Biochemist: A phenylalanine sits at the heart of this site, on a helix rich in glycine. The target is a type VI secretion protein from Acinetobacter, possibly just one domain of it, and the binder is an 84-residue minibinder.

Target sequence: MPISQYVAFLAFFICMTTYASESDDMDHHQKSAQEYLHNYGIAYCLSKAEHYREEAGIAMGGYFQLGQHGIDAQQHVRAYIDRQLEEHLGGYKNSPMQAYLMRCLEISYSEEYREHVADVLDHFKD

Starting binder: NIKILLKEASPKERKVIEIAMKELKKSLRGIKSAKERLKKVREVFEKFIKEHPDISLVLEILENQLLYYVAAGDLEELFALLSA

Structure prediction before any mutation:
Amino acid sequence: MPISQYVAFLAFFICMTTYASESDDMDHHQKSAQEYLHNYGIAYCLSKAEHYREEAGIAMGGYFQLGQHGIDAQQHVRAYIDRQLEEHLGGYKNSPMQAYLMRCLEISYSEEYREHVADVLDHFKD
Amino acid sequence: NIKILLKEASPKERKVIEIAMKELKKSLRGIKSAKERLKKVREVFEKFIKEHPDISLVLEILENQLLYYVAAGDLEELFALLSA
């Protein structure tokens, strides 16, 4: 039986990965997907500011890769962020600078945004 | 993940993506610096986004993914996309 060495290695790796995946995978995947889509939206928020645009764009690509969200989920989160910025975006006295970082942080910590992201994921699972 | 993007894209979106990727492949020929690759990705995709505002969402998502691959040094994924 010349294939016994490969079968033993393959069985070992399959067994280890299967056991770990089965026990915690659904809970970990759900929490991770929500975290990645949440952070995707904050990167989108920051991408509106020229100063952050390049790195925010890179981060949006990274969170898309990590979260594997569909286009519809991304579109809904982007629309939510757009509405939040349209409702309120502050500035600084005696400066043309808009307060994107402060506003995006406010959105990031809000329970409303957290709930929106969860709703989007529940509605657009794939 | 670009597979998700391509699966959900309309026929028009897929056709424009194909053209943009072909132009990017050409523009990246001989460029080895990550900094210059990031610049080329932005230049090519800003052009296509300007020319196709009706599908800018899909083009922006693709641009962001490509920027990530370049910045992360994930050249196997980048070249796989450019070869498709």
């Amino acid at each position: 039986m010349p294939i016994s060495q490969y079968v033993a290695f393959l069985a070992f790796f399959i067994c280890m990965t299967t056991y770990a995946s089965e026990s915690d995978d659904m809970d970990h995947h759900q929490k991770s997907a929500q975290e990645y889509l949440h952070n995707y939206g904050i990167a989108y928020c920051l991408s509106k500011a020229e100063h952050y645009r390049e790195e925010a764009g890179i981060a949006m690509g990274g969170y898309f890769q990590l979260g594997q969200h569909g286009i519809d989920a991304q579109q809904h989160v982007r629309a939510y962020i757009d509405r939040q910025l349209e409702e309120h975006l502050g500035g600084y006295k005696n400066s043309p600078m808009q307060a994107y970082l402060m506003r995006c942080l406010e959105i990031s910590y809000s329970e409303e945004y957290r709930e929106h992201v969860a709703d989007v994921l529940d509605h657009f699972k794939d | 993940n670009i597979k998700i993007l391509l699966k959900e894209a309309s026929p028009k979106e897929r056709k424009v993506i194909e053209i943009a990727m072909k132009e990017l492949k050409k523009s990246l020929r001989g460029i080895k610096s990550a900094k210059e690759r990031l610049k080329k990705v932005r230049e090519v995709f800003e052009k296509f986004i300007k020319e196709h505002p009706d599908i800018s969402l899909v083009l922006e998502i693709l641009e962001n993914q490509l920027l990530y691959y370049v910045a992360a040094g994930d050249l196997e994924e980048l070249f796989a996309l450019l070869s498709a």

Structural biologist: That phenylalanine is the target's F64, and the binder meets the site mainly with its first and fourth helices. Every structure and binding outcome here is predicted, and none is measured.

Biochemist: Does the first step, I55A/L57Y/Q65V/Y68W, make a better or a worse binder?

Structural biologist: A better one, by prediction, and it becomes the parent sequence. On helix 4, Y57 keeps leucine's contacts with target Q75 and R78, reaches I71, and hydrogen-bonds to the backbone of I71 and Q75. V65 trades a hydrogen bond to target Q65 for packing against that residue and F64. W68 covers target G61, G62 and Q65, as tyrosine did, and extends to I58. Loop position 55 makes no lasting contact either way. No single edit can take the credit.

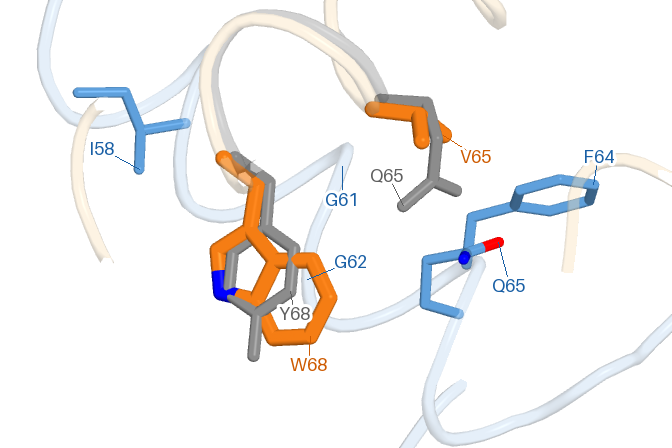
Y68W and Q65V beside target I58, G61, G62, F64 and Q65, with old side chains gray, new ones orange and target residues blue. Only one of the repeated predictions is pictured each time, with dashes for its possible hydrogen bonds; the discussion ignores those that don't recur across predictions.

Biochemist: Where does A71L fall: stronger, weaker or unchanged?

Structural biologist: About unchanged in the model, so the parent stays. Either side chain on helix 4 rests against target I58. New contacts at the binder's N-terminus may offset the loss of Y57's hydrogen bonds and of the salt bridge from binder E60 to target R78.

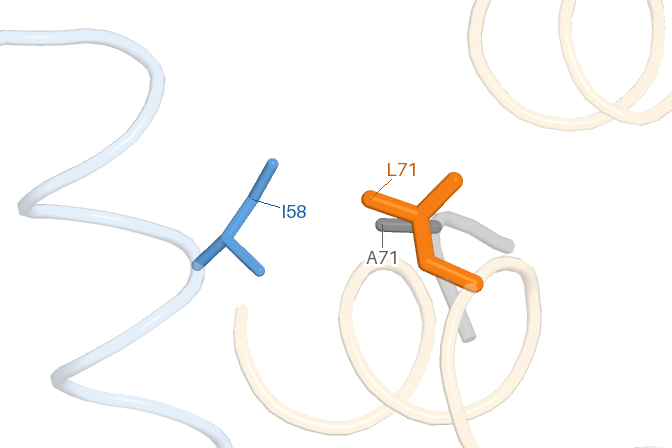
A71L beside target I58.

Biochemist: What does N1T do to the interaction?

Structural biologist: It is predicted to loosen it. Asparagine at the binder's tip only grazes target F64 and Q65, while threonine contacts both and hydrogen-bonds to Q65. However, binder I2 loses its backbone hydrogen bond to that glutamine, which may outweigh the gain.

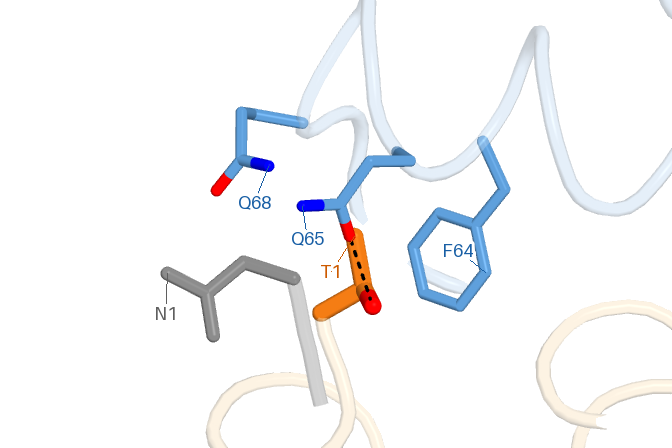
N1T beside target F64, Q65 and Q68.

Biochemist: How would I61F fare against the parent sequence?

Structural biologist: Likely far worse. Isoleucine on helix 4 fits against target F64 and I71. The ring keeps F64 but leaves I71 for Y40 and Q74, and binder E8 loses its hold on I71 too. Phenylalanine seems too bulky here.

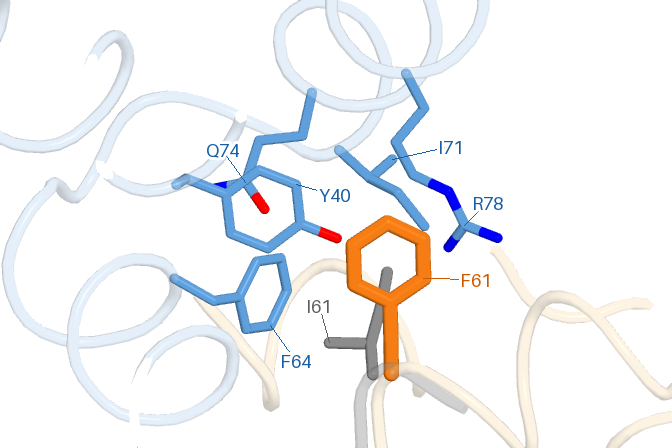
I61F among target Y40, F64, I71, Q74 and R78.

Biochemist: Could E8Q weaken the interaction?

Structural biologist: Unlikely; it is predicted to strengthen it, and joins the parent sequence. Both side chains on helix 1 touch target I71 and hydrogen-bond to its backbone, so the contacts don't explain the gain. Removing a negative charge near target D72 may help.

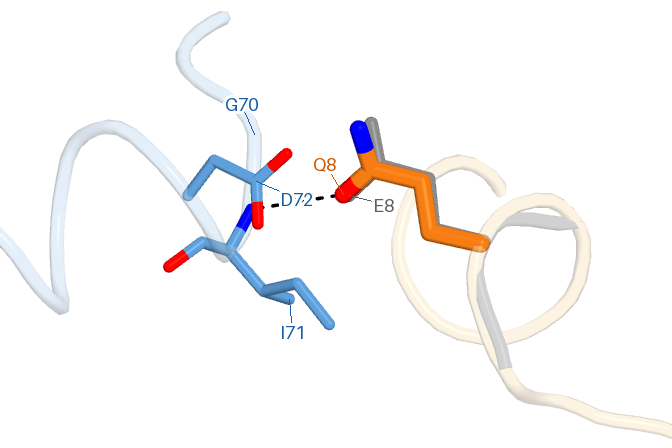
E8Q beside target G70, I71 and D72.

Biochemist: Is N1I/L5I better or worse?

Structural biologist: Far worse, as modelled. I1 lies against target F64 and Q65 but lacks N1's backbone hydrogen bond with F64. On helix 1, I5 keeps F64 but loses leucine's contact with I71. Binder I2's bond to target Q65 also goes, and either edit could be responsible.

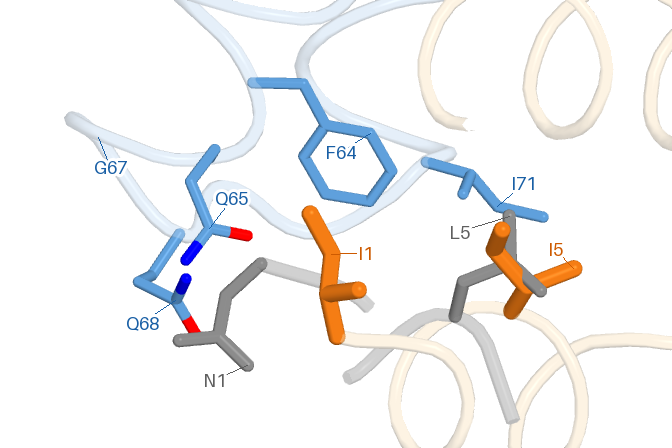
N1I and L5I near target F64, Q65, Q68 and I71.

Biochemist: Stronger, weaker or unchanged with L5S/R42K/Y57R/N64D?

Structural biologist: Much weaker by prediction, with no reliable placement of the binder. In the parent, L5 touches target F64 and I71, R42 pairs with E54, Y57 spans I71, Q75 and R78, and N64 lies over G57 and M60. With all these changed together, blame can't be assigned.

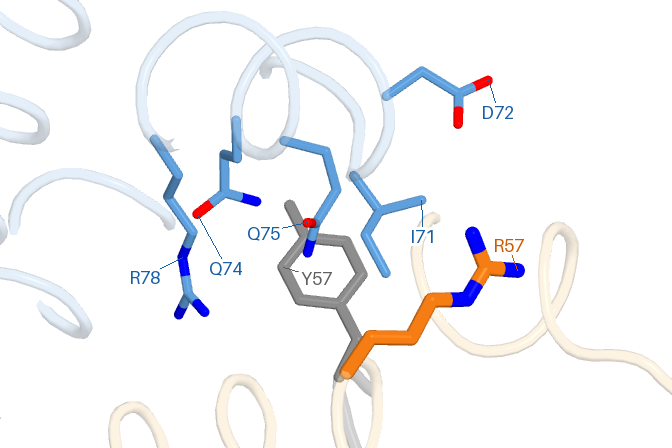
Y57R with target I71, D72, Q74, Q75 and R78.

Biochemist: What does Y57Q do?

Structural biologist: It sharply loosens the modelled interaction. Glutamine still touches and hydrogen-bonds to target Q75, but gives up I71 and R78. It apparently can't cover the surface that tyrosine's ring does.

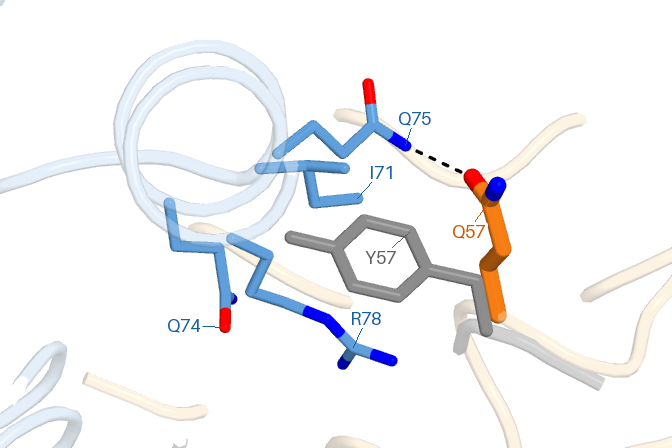
Y57Q beside target I71, Q74, Q75 and R78.

Biochemist: How would L5P/Y57R/N64R/V65I compare with the parent?

Structural biologist: Likely far worse. P5 loses target I71 and may distort helix 1, while R57 only brushes I71 and Q75. R64 still covers target G57 and M60 but brings a positive charge close to R78. I65 keeps valine's partners. There are several plausible causes, none isolated.

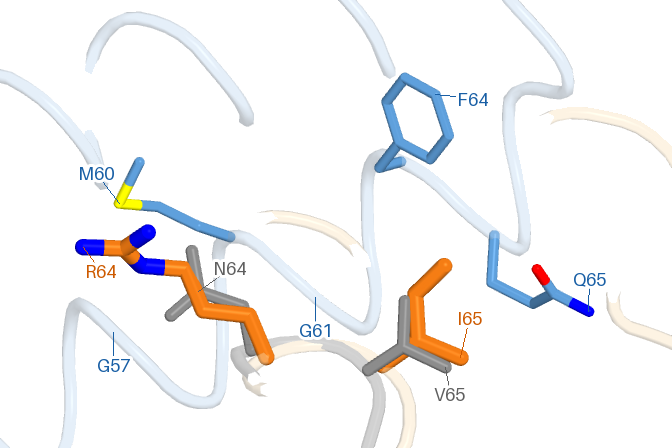
N64R and V65I beside target G57, M60, G61, F64 and Q65.

Biochemist: Could R42I weaken binding?

Structural biologist: Yes, the prediction is far weaker, and the binder finds no dependable position. Arginine on helix 3 forms a salt bridge with target E54, which isoleucine cannot do. That suggests the pair anchors this end of the interface.

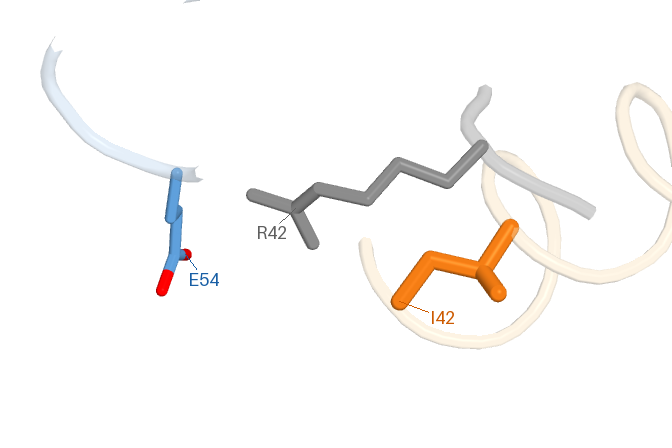
R42I near target E54, with the variant laid onto the earlier design's pose.

Biochemist: Does L5Y/N64L make a better or a worse binder?

Structural biologist: A far worse one in the model. Y5 still meets target F64 and I71, and L64 still meets G57 and M60. But the binder shifts, and its Q8 and Y57 both lose their hydrogen bonds to the target's I71 backbone. Either new side chain may be a poor fit.

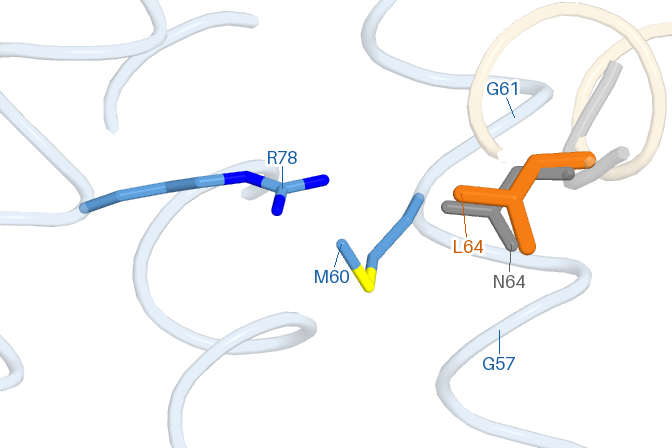
N64L beside target G57, M60, G61 and R78.

Biochemist: Is W68Q stronger, weaker or no different?

Structural biologist: Predicted to be much weaker. Glutamine retains target I58, G61 and G62 but loses Q65, and binder N1, I2 and L5 lose contacts at target F64 and Q65. Glycines leave an open, shallow surface that a broad ring probably covers better.

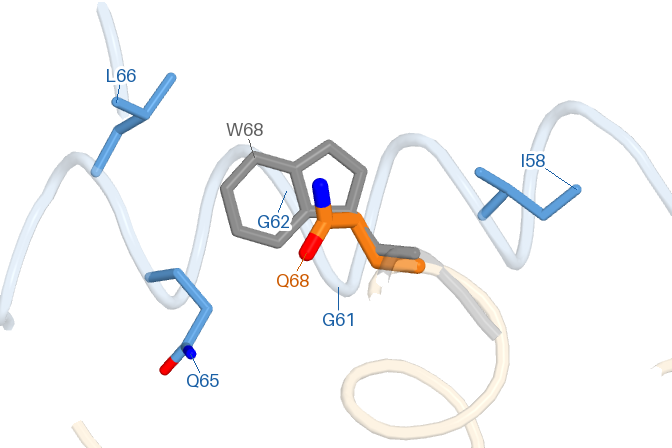
W68Q over target I58, G61, G62, Q65 and L66.

Biochemist: What does A71G do to the interaction?

Structural biologist: Nothing notable; it is predicted to hold, and the parent stays. Glycine hardly reaches target I58, which alanine touches. Since leucine is also neutral here, that contact seems to matter little.

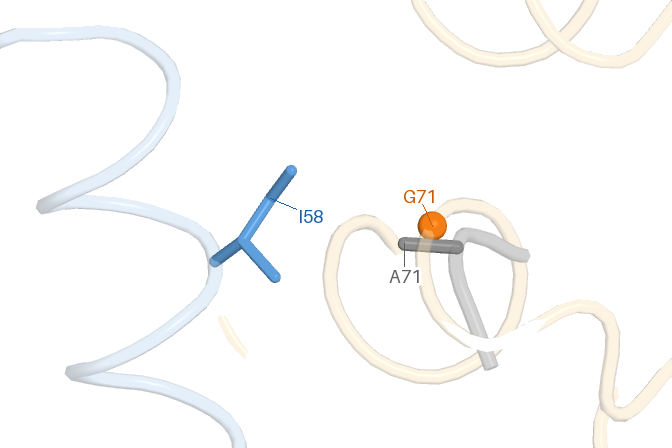
A71G beside target I58.

Biochemist: How would the binder fare with I61A?

Structural biologist: Likely worse than the parent. Alanine only skims target F64 and I71, where isoleucine sits snugly, and binder Y57 loses its bond to the I71 backbone. Together with phenylalanine, this suggests a space suited to a medium-sized hydrophobic side chain.

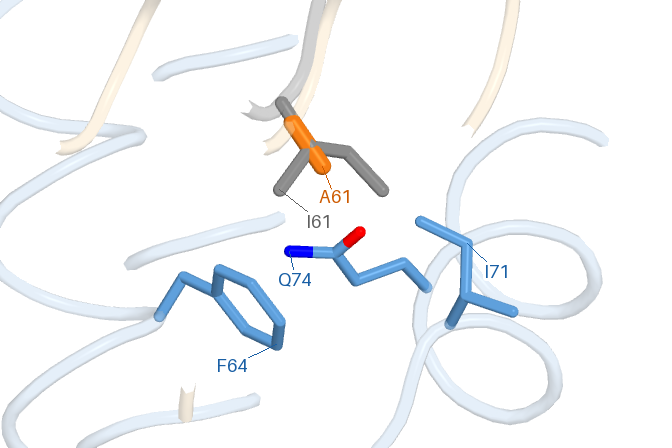
I61A beside target F64, I71 and Q74.

Biochemist: Could Q8W/Y57Q weaken the interaction?

Structural biologist: Yes, greatly, by prediction. W8 touches target I71 and Q75 and hydrogen-bonds to D72, but drops the bond to the I71 backbone. Q57 again holds only target Q75. Y57Q alone already does badly, so all we learn of tryptophan is that it doesn't rescue it.

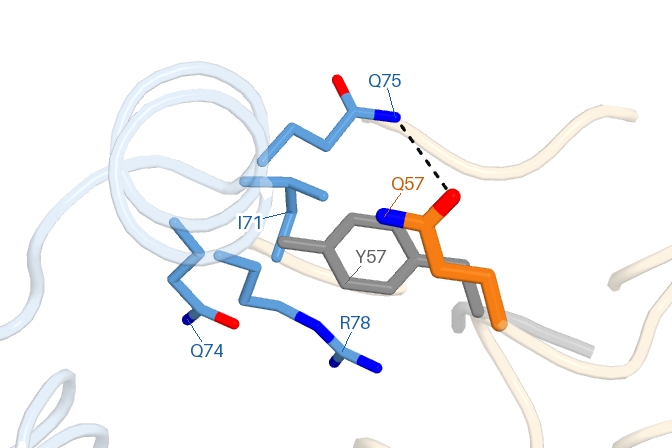
Y57Q with target I71, Q74, Q75 and R78.

Biochemist: Better or worse with I2V/Q8R?

Structural biologist: Worse, as computed. V2 on helix 1 keeps isoleucine's contacts with target Q65. R8 gains a salt bridge to target D72 but abandons I71, and binder N1 and L5 lose their contacts with F64. The trade looks unfavorable, though valine may contribute.

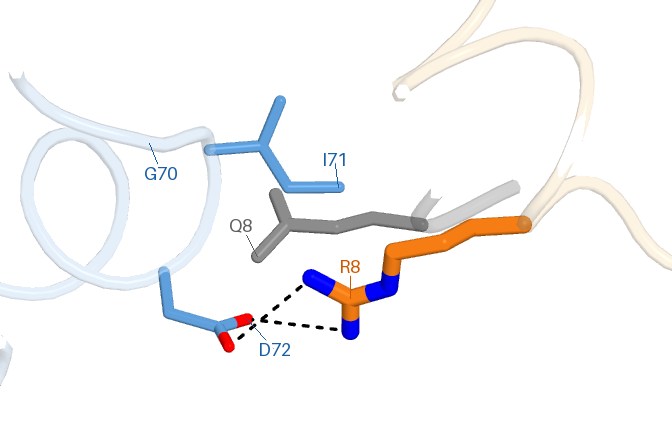
Q8R beside target G70, I71 and D72.

Biochemist: Where does W68L fall: stronger, weaker or unchanged?

Structural biologist: Much weaker in the model. Leucine covers target G61 and G62 but loses I58 and Q65, and the binder's N-terminal contacts slip as they do with glutamine. Hydrophobicity without tryptophan's breadth appears insufficient.

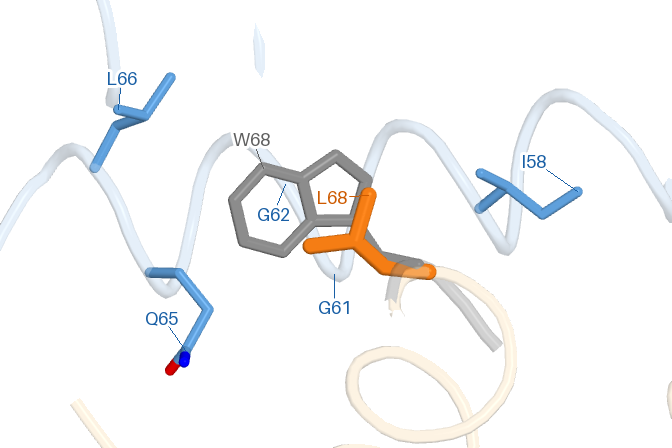
W68L over target I58, G61, G62, Q65 and L66.

Biochemist: What does Y57F do?

Structural biologist: It greatly loosens the predicted interaction. The ring still lies against target I71, Q75 and R78, and adds Q74, but without the hydroxyl the hydrogen bonds to the target backbone vanish. Binder L5 also loses I71. The hydroxyl appears to matter along with the ring.

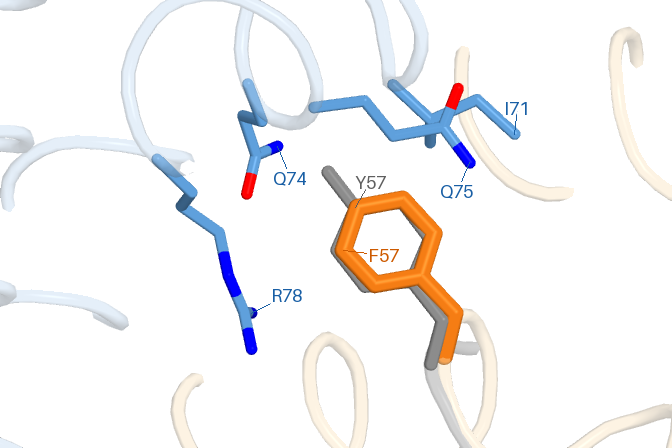
Y57F beside target I71, Q74, Q75 and R78.

Biochemist: How would I4T/K7R fare against the parent sequence?

Structural biologist: Likely better, and both edits are kept. On helix 1, T4 gives up isoleucine's contact with target Q68 and only grazes H69, G70 and D126. R7 forms a salt bridge with target D126, where lysine had no lasting partner. That bridge is a plausible cause, but neither edit is tested alone.

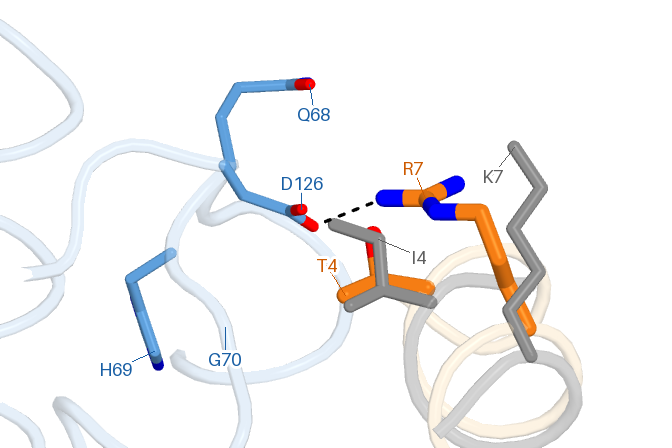
I4T and K7R near target Q68, H69, G70 and D126.

Biochemist: Which design comes out best overall?

Structural biologist: That one, carrying I4T/K7R/E8Q/I55A/L57Y/Q65V/Y68W. It is predicted to bind far better than the start, with a confidently modelled interface.

Final binder: NIKTLLRQASPKERKVIEIAMKELKKSLRGIKSAKERLKKVREVFEKFIKEHPDASYVLEILENVLLWYVAAGDLEELFALLSA

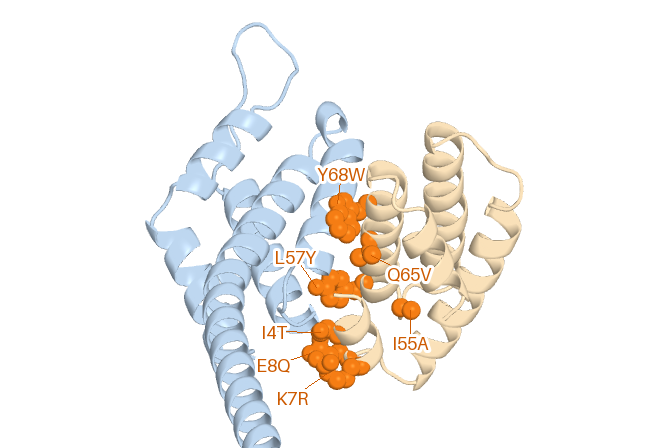
The whole final complex, with the target pale blue, the binder pale orange and side chains that differ from the start as orange spheres.

Biochemist: So what does this target want from a binder?

Structural biologist: The predictions favor a core on helix 4: tryptophan at 68 across the target's G61 and G62, a medium-sized hydrophobe like isoleucine at 61 against F64 and I71, and tyrosine at 57, offering both a ring and a hydroxyl around I71 and Q75. Around that core they favor arginine at 42 for target E54, glutamine at 8 for the I71 backbone, and asparagine at 1 beside F64. The best design also has arginine at 7 for target D126, plus L5, N64 and V65, though these are only tested in combination. Binder position 71 tolerates glycine, alanine or leucine.

The models argue against shrinking 68, making 61 much larger or smaller, stripping the ring or hydroxyl from 57, or putting a hydrophobe in place of the charge at 42. They also caution against new contacts that come at the cost of hydrogen bonds involving either chain's backbone.